Side-chain choices for a minibinder against L-rhamnose mutarotase

The target is L-rhamnose mutarotase from Actinomycetes, and the sequence shown may be one domain of it. The site combines a helical surface with neighbouring loops, and the binder is a 77-residue miniprotein.

Target sequence: MVQRYGMLIRLRPERREEYLRLHAAVWPAVERTLREANIRNFSIFLHDDLLFGYYEYVGEDHDADQARIAADPETQRWWKLTDPCQESLSPREGGAWWTPMEEVWHLAPESLVDEEAP

Starting binder: QILSKVIIIEAKNEEEAEEKILKALEEVEKESGGKEIAIHIVIKDENGKVLAARKFKGPTLEELLENAKKVVKKIFQ

Here is the predicted structure of the unmutated complex.
């Protein structure tokens, strides 16, 4: 079963060029770690100073896979570059870094047409 | 400039988890010097099983600890 995650954070205007440059060539080790953590279809969209992240999770234990990402040294080095470009939207200290979003609607993948077996 | 940190702790119960988280957060506070912190906290049991993984906004350690304690209480109840 696929779980969908939407999240928001602010992009610091003075770091916009740096953030975009980083994401034009995300490090292969970071991408590999995300894929190994069962993350699929991960996109980050930007409008004004808001970053909207969306990904699909196809694993069995999201917390365990998040910990796997957090334990990766290359991902930690990556975050030392990207975190300073971001500003949490949480209203108080101690809140979430990326603000989680509630899914209010989802159009399920089509199921009316099951193509002949390949 | 923002400090980016990851804390991974192993604990057998709620009291041990809270103690280890507090110690780790005190160390991060010293390093931060009052700067903003993006901190990822991972909690494992004695067998290395991940019980929770959350990323938080700092540097106010009192609220960060309070929120981490809520997570710890839920996973060790």
């Amino acid at each position: 079963m696929v779980q969908r995650y939407g999240m928001l954070i602010r992009l610091r205007p003075e770091r916009r060029e740096e953030y975009l440059r980083l994401h034009a060539a995300v490090w292969p080790a970071v991408e590999r770690t995300l894929r190994e953590a069962n993350i699929r279809n991960f996109s980050i969209f930007l409008h004004d100073d808001l970053l909207f992240g969306y990904y699909e999770y196809v694993g069995e234990d999201h917390d365990a896979d998040q910990a796997r990402i957090a334990a990766d040294p290359e991902t930690q080095r990556w975050w030392k570059l990207t975190d300073p470009c971001q500003e949490s939207l949480s209203p108080r200290e101690g809140g979430a870094w990326w603000t989680p979003m509630e899914e209010v609607w989802h159009l399920a993948p089509e199921s009316l047409v099951d193509e002949e077996a390949p | 400039q923002i400090l980016s940190k990851v804390i991974i702790i192993e604990a057998k119960n709620e009291e041990e988890a809270e103690e280890k988280i507090l110690k780790a957060l005190e160390e991060v506070e010293k390093e931060s010097g009052g700067k903003e912190i993006a901190i990822h906290i991972v909690i494992k049991d004695e067998n290395g099983k991940v019980l929770a993984a959350r990323k938080f906004k700092g540097p106010t350690l009192e609220e960060l600890l309070e929120n981490a304690k809520k997570v710890v209480k839920k996973i060790f109840q």

The helical part of the site includes target Asp63, a patch of alanines at 64, 67, 70 and 71, and Trp79 and Asp83. The loops supply target Arg12 and much of the stretch from Gln86 to Trp97. The binder lays three strands across this surface. Nothing here is measured in an experiment: structures and outcomes alike are computed predictions. Each trial makes one substitution in the template, meaning the best binder so far, and is compared with it.

Trial 1. What does K57R do in the binder's third strand?

Result: It ranks better and becomes the template. Binder Lys57 contacts target Ser88, Ser90, Glu93, Gly94, Gly95 and Trp97. Arginine keeps the packing on Ser88 and Trp97 and the backbone hydrogen bond with Gly95, but drops the rest, while binder Phe56 and Leu64 leave target Gly94. These contacts do not explain the gain.

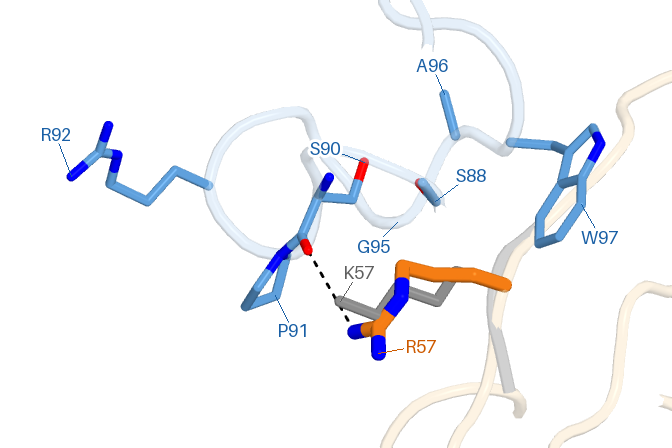
K57R, with the old side chain gray, the new one orange, and target residues including Ser88, Gly95 and Trp97 blue. Here and below, any dashes link polar atoms that lie close in one sampled model; the text follows the consensus of the predictions, so the two can differ.

Trial 2. How does R54H, on the same strand, compare?

Result: It ranks far worse. Binder Arg54 forms a salt bridge with target Asp63, whereas histidine finds no lasting partner. Being shorter and mostly uncharged, it probably cannot replace arginine beside this carboxylate.

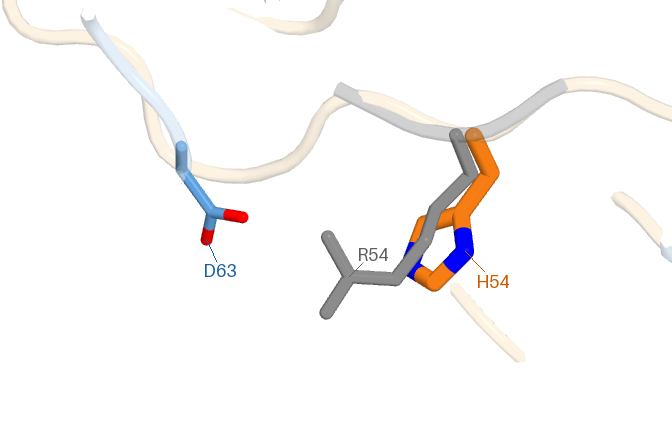
R54H beside target Asp63.

Trial 3. What follows from R57L, which puts a hydrophobic side chain by the target's loop?

Result: The substitution is predicted to impair binding. Leucine preserves arginine's contacts with target Ser88, Gly95 and Trp97, but binder Ile2 loses target Pro84 and binder Ala38 loses target Asp83. A long, positive side chain may suit this polar loop better, though the local contacts do not show why.

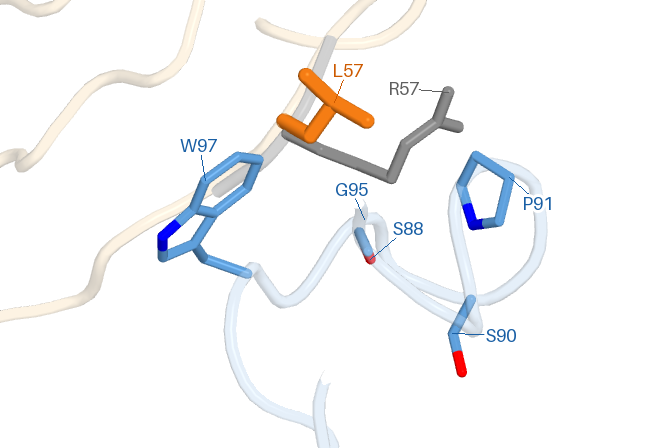
R57L near target Ser88, Gly95 and Trp97.

Trial 4. How does the binder fare with K55M in the third strand?

Result: It ranks worse. Methionine retains lysine's backbone hydrogen bond and packing with target Trp97, but not its salt bridge to target Asp83. Binder His40 gains a hydrogen bond to that aspartate, while binder Ile2, His40 and Phe56 each lose some packing. With so much shifting, the salt bridge cannot be singled out as the cause.

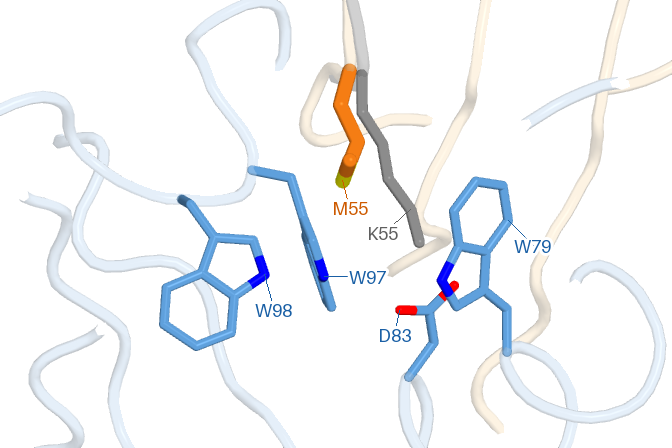
K55M with target Trp79, Asp83 and Trp97.

Trial 5. What is the effect of adding a hydroxyl with F56Y?

Result: It is expected to hurt binding. The ring moves from target Gly95 to Gly94, and binder Asn67 loses its contact with Gly94. Binder Ile8 and Arg57 gain packing elsewhere, so the contacts give no clear reason for the decline.

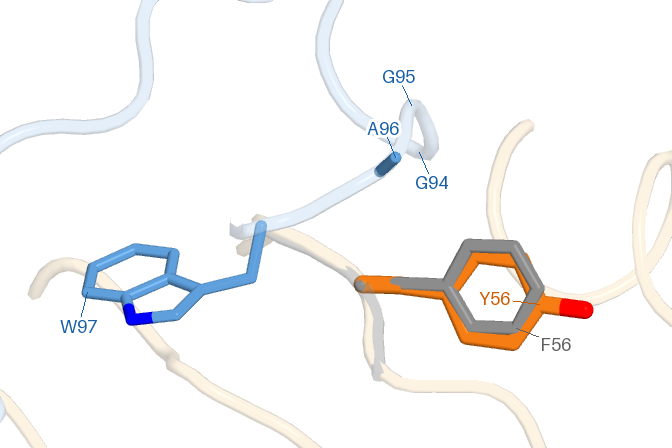
F56Y alongside target Gly94 through Trp97.

Trial 6. What happens with V42R in the second strand?

Result: The design ranks far worse. Binder Val42 rests on target Ala67, and with arginine the binder can no longer be placed reliably. A long, charged side chain is probably hard to accommodate against the nonpolar alanine patch.

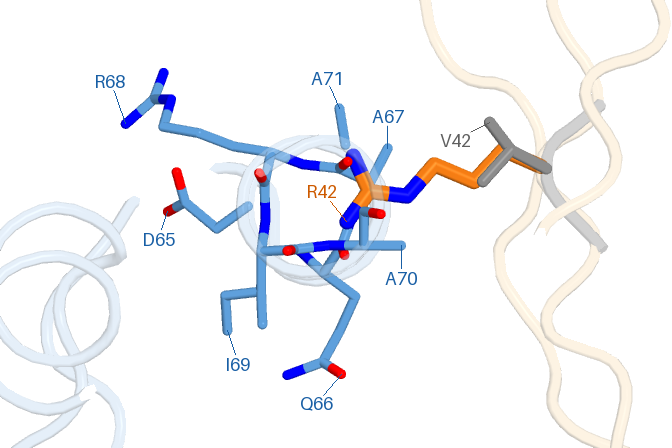
V42R laid onto the earlier design's pose, near target Gln66, Ala67 and Ala70.

Trial 7. Where does L51E, early in the third strand, rank?

Result: Far worse than the template. Binder Leu51 only grazes target Asp63, yet the glutamate variant has no dependable docking arrangement. Repulsion from that aspartate or disturbed packing within the binder could be responsible, but so faint a contact settles neither.

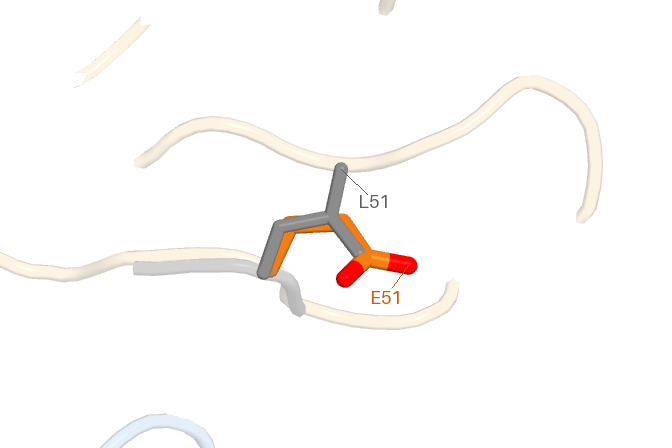
L51E, with no target residue close enough to draw.

Trial 8. How does A38R in the second strand affect the design?

Result: It is predicted to impair binding severely. Binder Ala38 fits against target Asp83 and Trp97, while the arginine variant yields no trustworthy complex. A nearby acid might seem to invite arginine, but there is probably too little room.

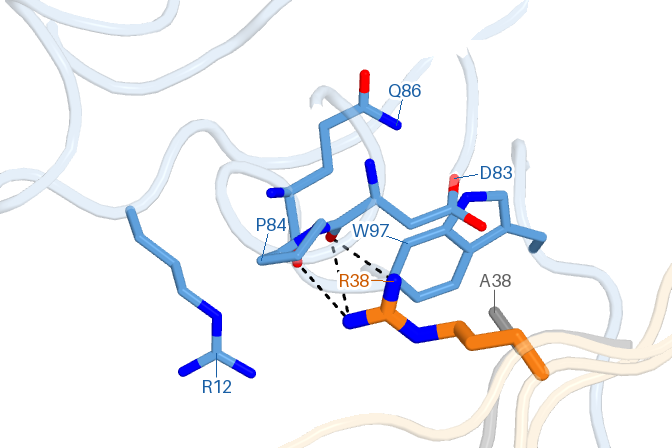
A38R among target Arg12, Asp83, Pro84 and Trp97.

Trial 9. What comes of exchanging a ring for an acid with F56E?

Result: This ranks far worse. Binder Phe56 lies against target Gly95, and with glutamate the binder's position becomes uncertain. A carboxylate may be a poor substitute for a broad nonpolar face beside the loop's backbone.

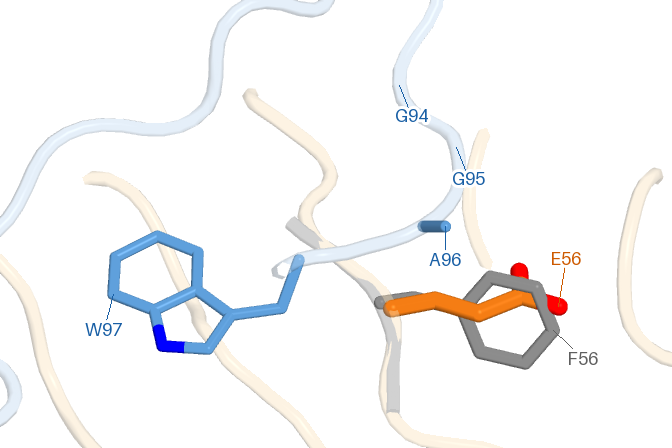
F56E next to target Gly94, Gly95 and Trp97.

Trial 10. And what of the opposite charge, F56R?

Result: It ranks worse. Arginine touches target Gly94 as well as the Gly95 that phenylalanine reaches. However, binder Ile2 and Asn67 lose packing, and binder Glu36 gains loop contacts that bring it near the like-charged target Glu87. Arginine's flat end may replace the ring in part, which would fit a smaller penalty than glutamate's.

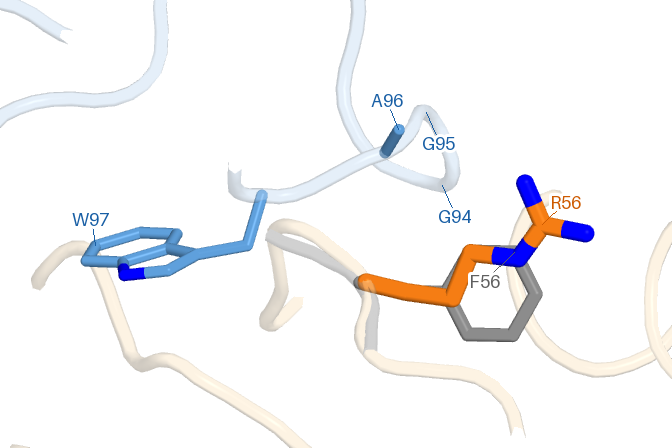
F56R beside target Gly94 through Trp97.

Trial 11. What does a smaller side chain do in V42A?

Result: It is expected to hurt binding greatly. Valine's packing on target Ala67 gives way to a complex too uncertain to interpret. Since arginine also fares badly, binder position 42 seems to need a moderate nonpolar shape, and valine's preference for strands may matter too.

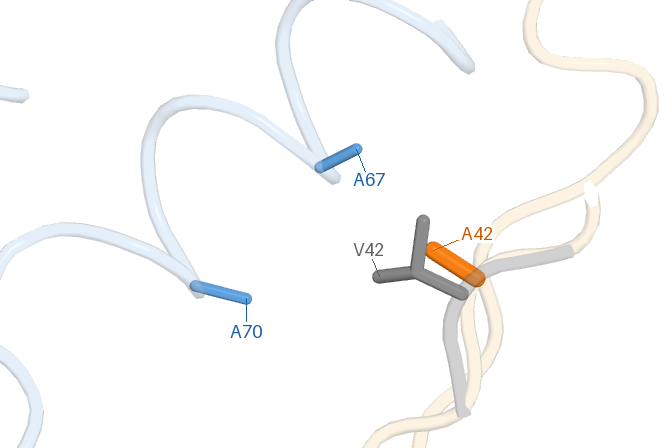
V42A opposite target Ala67 and Ala70.

Trial 12. How does V6R in the first strand turn out?

Result: The variant ranks far worse and has no well-defined placement. In the starting complex, binder Val6 nestles among target Ala70, Gln76 and Trp79. Arginine would probably crowd this spot and partly bury a charge.

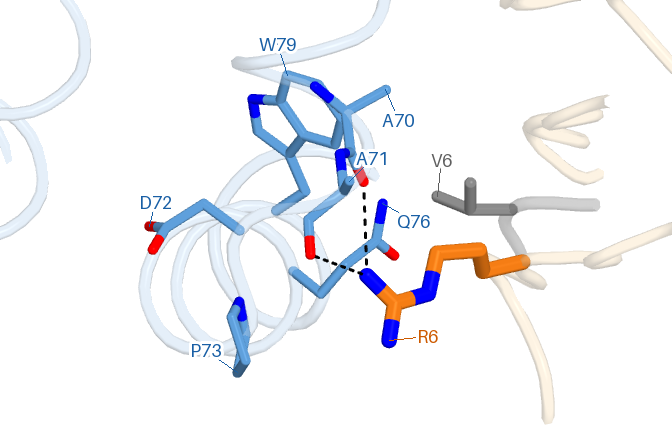
V6R near target Ala70, Gln76 and Trp79.

Trial 13. What happens when K55A trims lysine to a methyl group?

Result: It is predicted to improve binding and joins K57R in the template. The salt bridge to target Asp83 and the packing on target Trp97 disappear, but the backbone hydrogen bond with Trp97 stays. Binder Leu3 replaces Ile2 against target Pro84, and binder Ile8 reaches target Ala71. Methionine also removes the charge yet ranks worse, so small size is the likelier benefit, perhaps by letting the sheet settle differently.

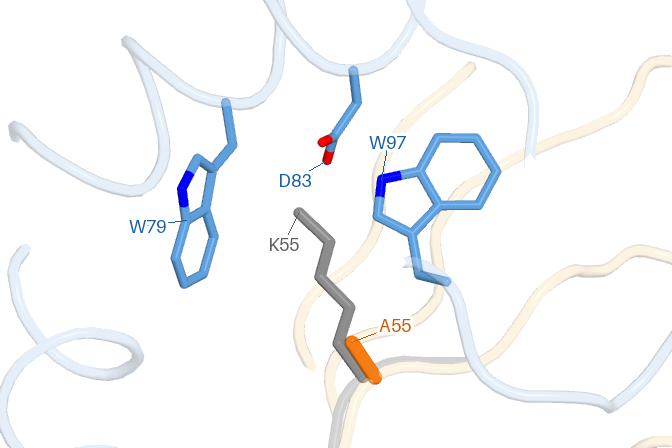
K55A with target Trp79, Asp83 and Trp97.

Trial 14. What does E36A do in the loop before the second strand?

Result: It ranks worse. Binder Glu36 makes a salt bridge with target Arg12, hydrogen bonds to the backbone of target Ser88 and leans on target Trp97. Alanine keeps none of this. The losses apparently outweigh both relief from the negative charge of target Glu87 and new packing by binder Ile37 and Pro59.

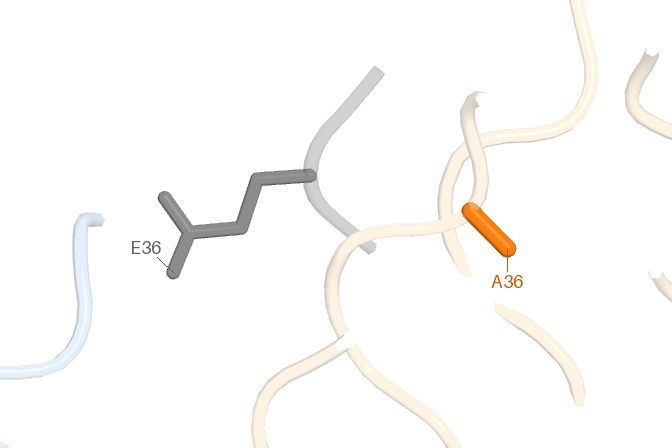
E36A with the old binder laid onto the new pose and no target residue close enough to draw.

Trial 15. How does V50F, in the loop before the third strand, compare?

Result: It ranks far better and is carried forward with K57R/K55A. Binder Val50 touches target Asp63, Ala64 and Ala67, whereas phenylalanine spans target Ala64, Ala67, Arg68 and Ala71. Small alanines leave an open, nonpolar helix face, which a broad ring probably covers more fully. Nearby, binder Val42 gains target Ala70 and binder Ala52 meets target Asp63, although binder Ile8 loses target Ala71.

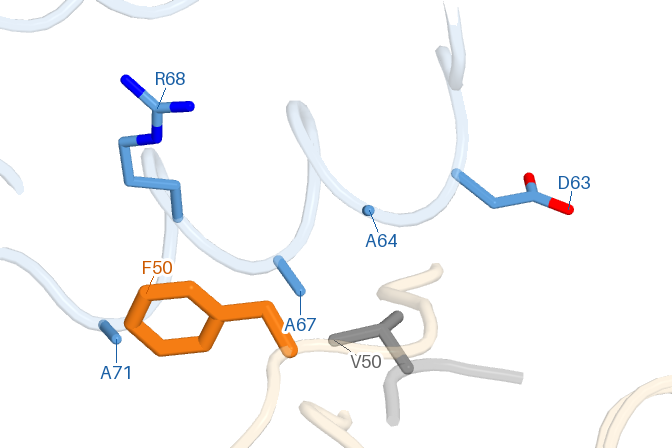
V50F against target Asp63, Ala64, Ala67, Arg68 and Ala71.

Trial 16. What is the effect of H40V in the second strand?

Result: It is predicted to impair binding sharply, leaving no reliable bound model. In the template, binder His40 packs against target Trp79 and hydrogen bonds to target Asp83. Valine offers neither a ring nor a polar group, so it probably serves neither neighbour well.

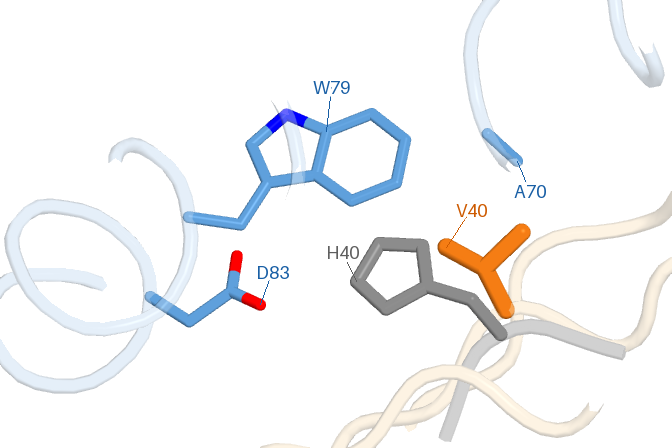
H40V laid onto the earlier design's pose, with target Ala70, Trp79 and Asp83.

Trial 17. How does F56Y fare on the present template?

Result: It ranks about the same, and binder Phe56 stays. Either ring now only brushes target Gly94 through Trp97, which may be why the hydroxyl makes little difference. The same substitution ranks worse in trial 5, so its effect depends on the surrounding design.

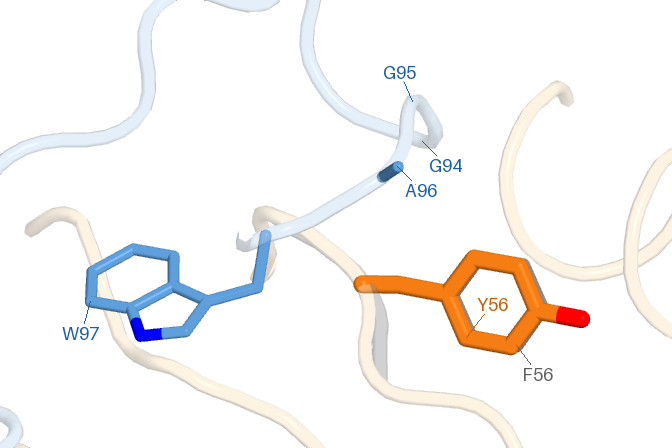
F56Y near target Gly94, Gly95, Ala96 and Trp97.

Trial 18. What follows from S4H in the first strand?

Result: The design ranks far worse. Binder Ser4 sits against target Lys80 and Asp83 and hydrogen bonds to the latter. With histidine the docking is unresolved, plausibly because a ring cannot fit where the small hydroxyl does.

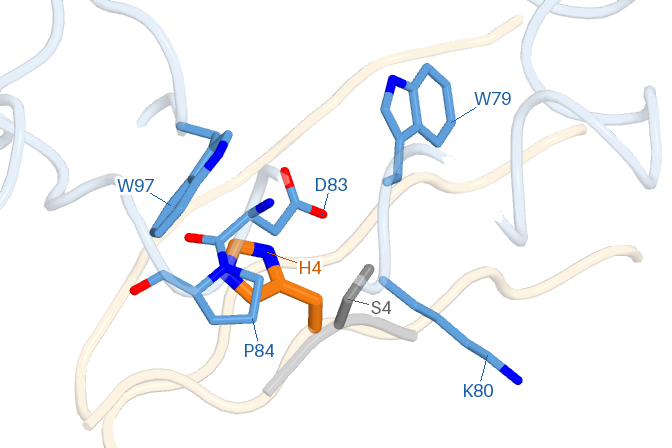
S4H laid onto the earlier design's pose, near target Lys80, Asp83 and Pro84.

Trial 19. What does A53Q do in the third strand?

Result: It is expected to hurt binding badly. Binder Ala53 lies close against target Gln66 and Ala67, and no convincing complex emerges with glutamine. The longer side chain probably holds the strand away from the helix.

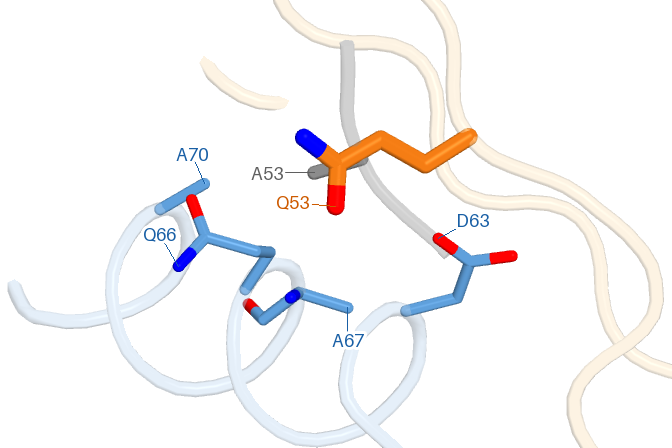
A53Q facing target Asp63, Gln66, Ala67 and Ala70.

The best design overall carries V50F/K55A/K57R. It ranks far better than the starting binder, and its interface is predicted with confidence.

Final binder: QILSKVIIIEAKNEEEAEEKILKALEEVEKESGGKEIAIHIVIKDENGKFLAARAFRGPTLEELLENAKKVVKKIFQ

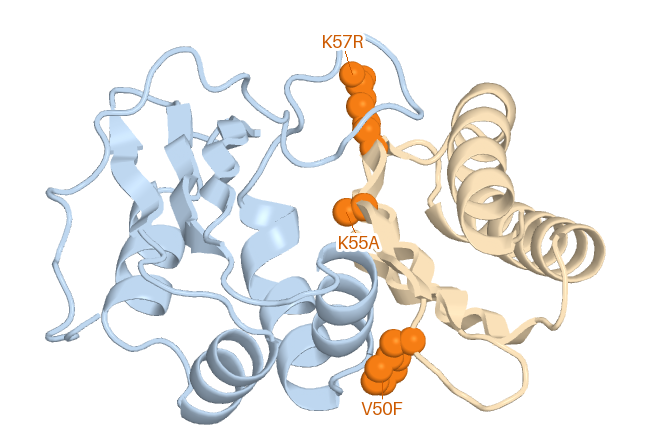
The whole final complex, with the target pale blue, the binder pale orange and the side chains of V50F/K55A/K57R as orange spheres.

Against the target's alanine patch, the predictions favor nonpolar binder side chains of well-matched size: an aromatic ring at 50, valine at 42 and alanine at 53. Around target Trp79, Asp83 and Trp97, they favor compact binder residues, namely Ser4, Val6, Ala38 and Ala55, together with His40. Target Asp83 is then met by hydrogen bonds from binder Ser4 and His40, with no need for a salt bridge from position 55.

The preferred charges are binder Arg54 opposite target Asp63, binder Glu36 opposite target Arg12, and binder Arg57 along the target's loop, where the final model has it touching Ser88, Arg92 and Glu93. Backbone hydrogen bonds from binder positions 55 and 57 tie the third strand to that loop, and phenylalanine between them is never bettered. The predictions argue against long or bulky replacements at binder positions 4, 6, 38, 42 and 53, against an acid at 51 or either charge at 56, and against cutting back binder Glu36, His40, Val42 or Arg54.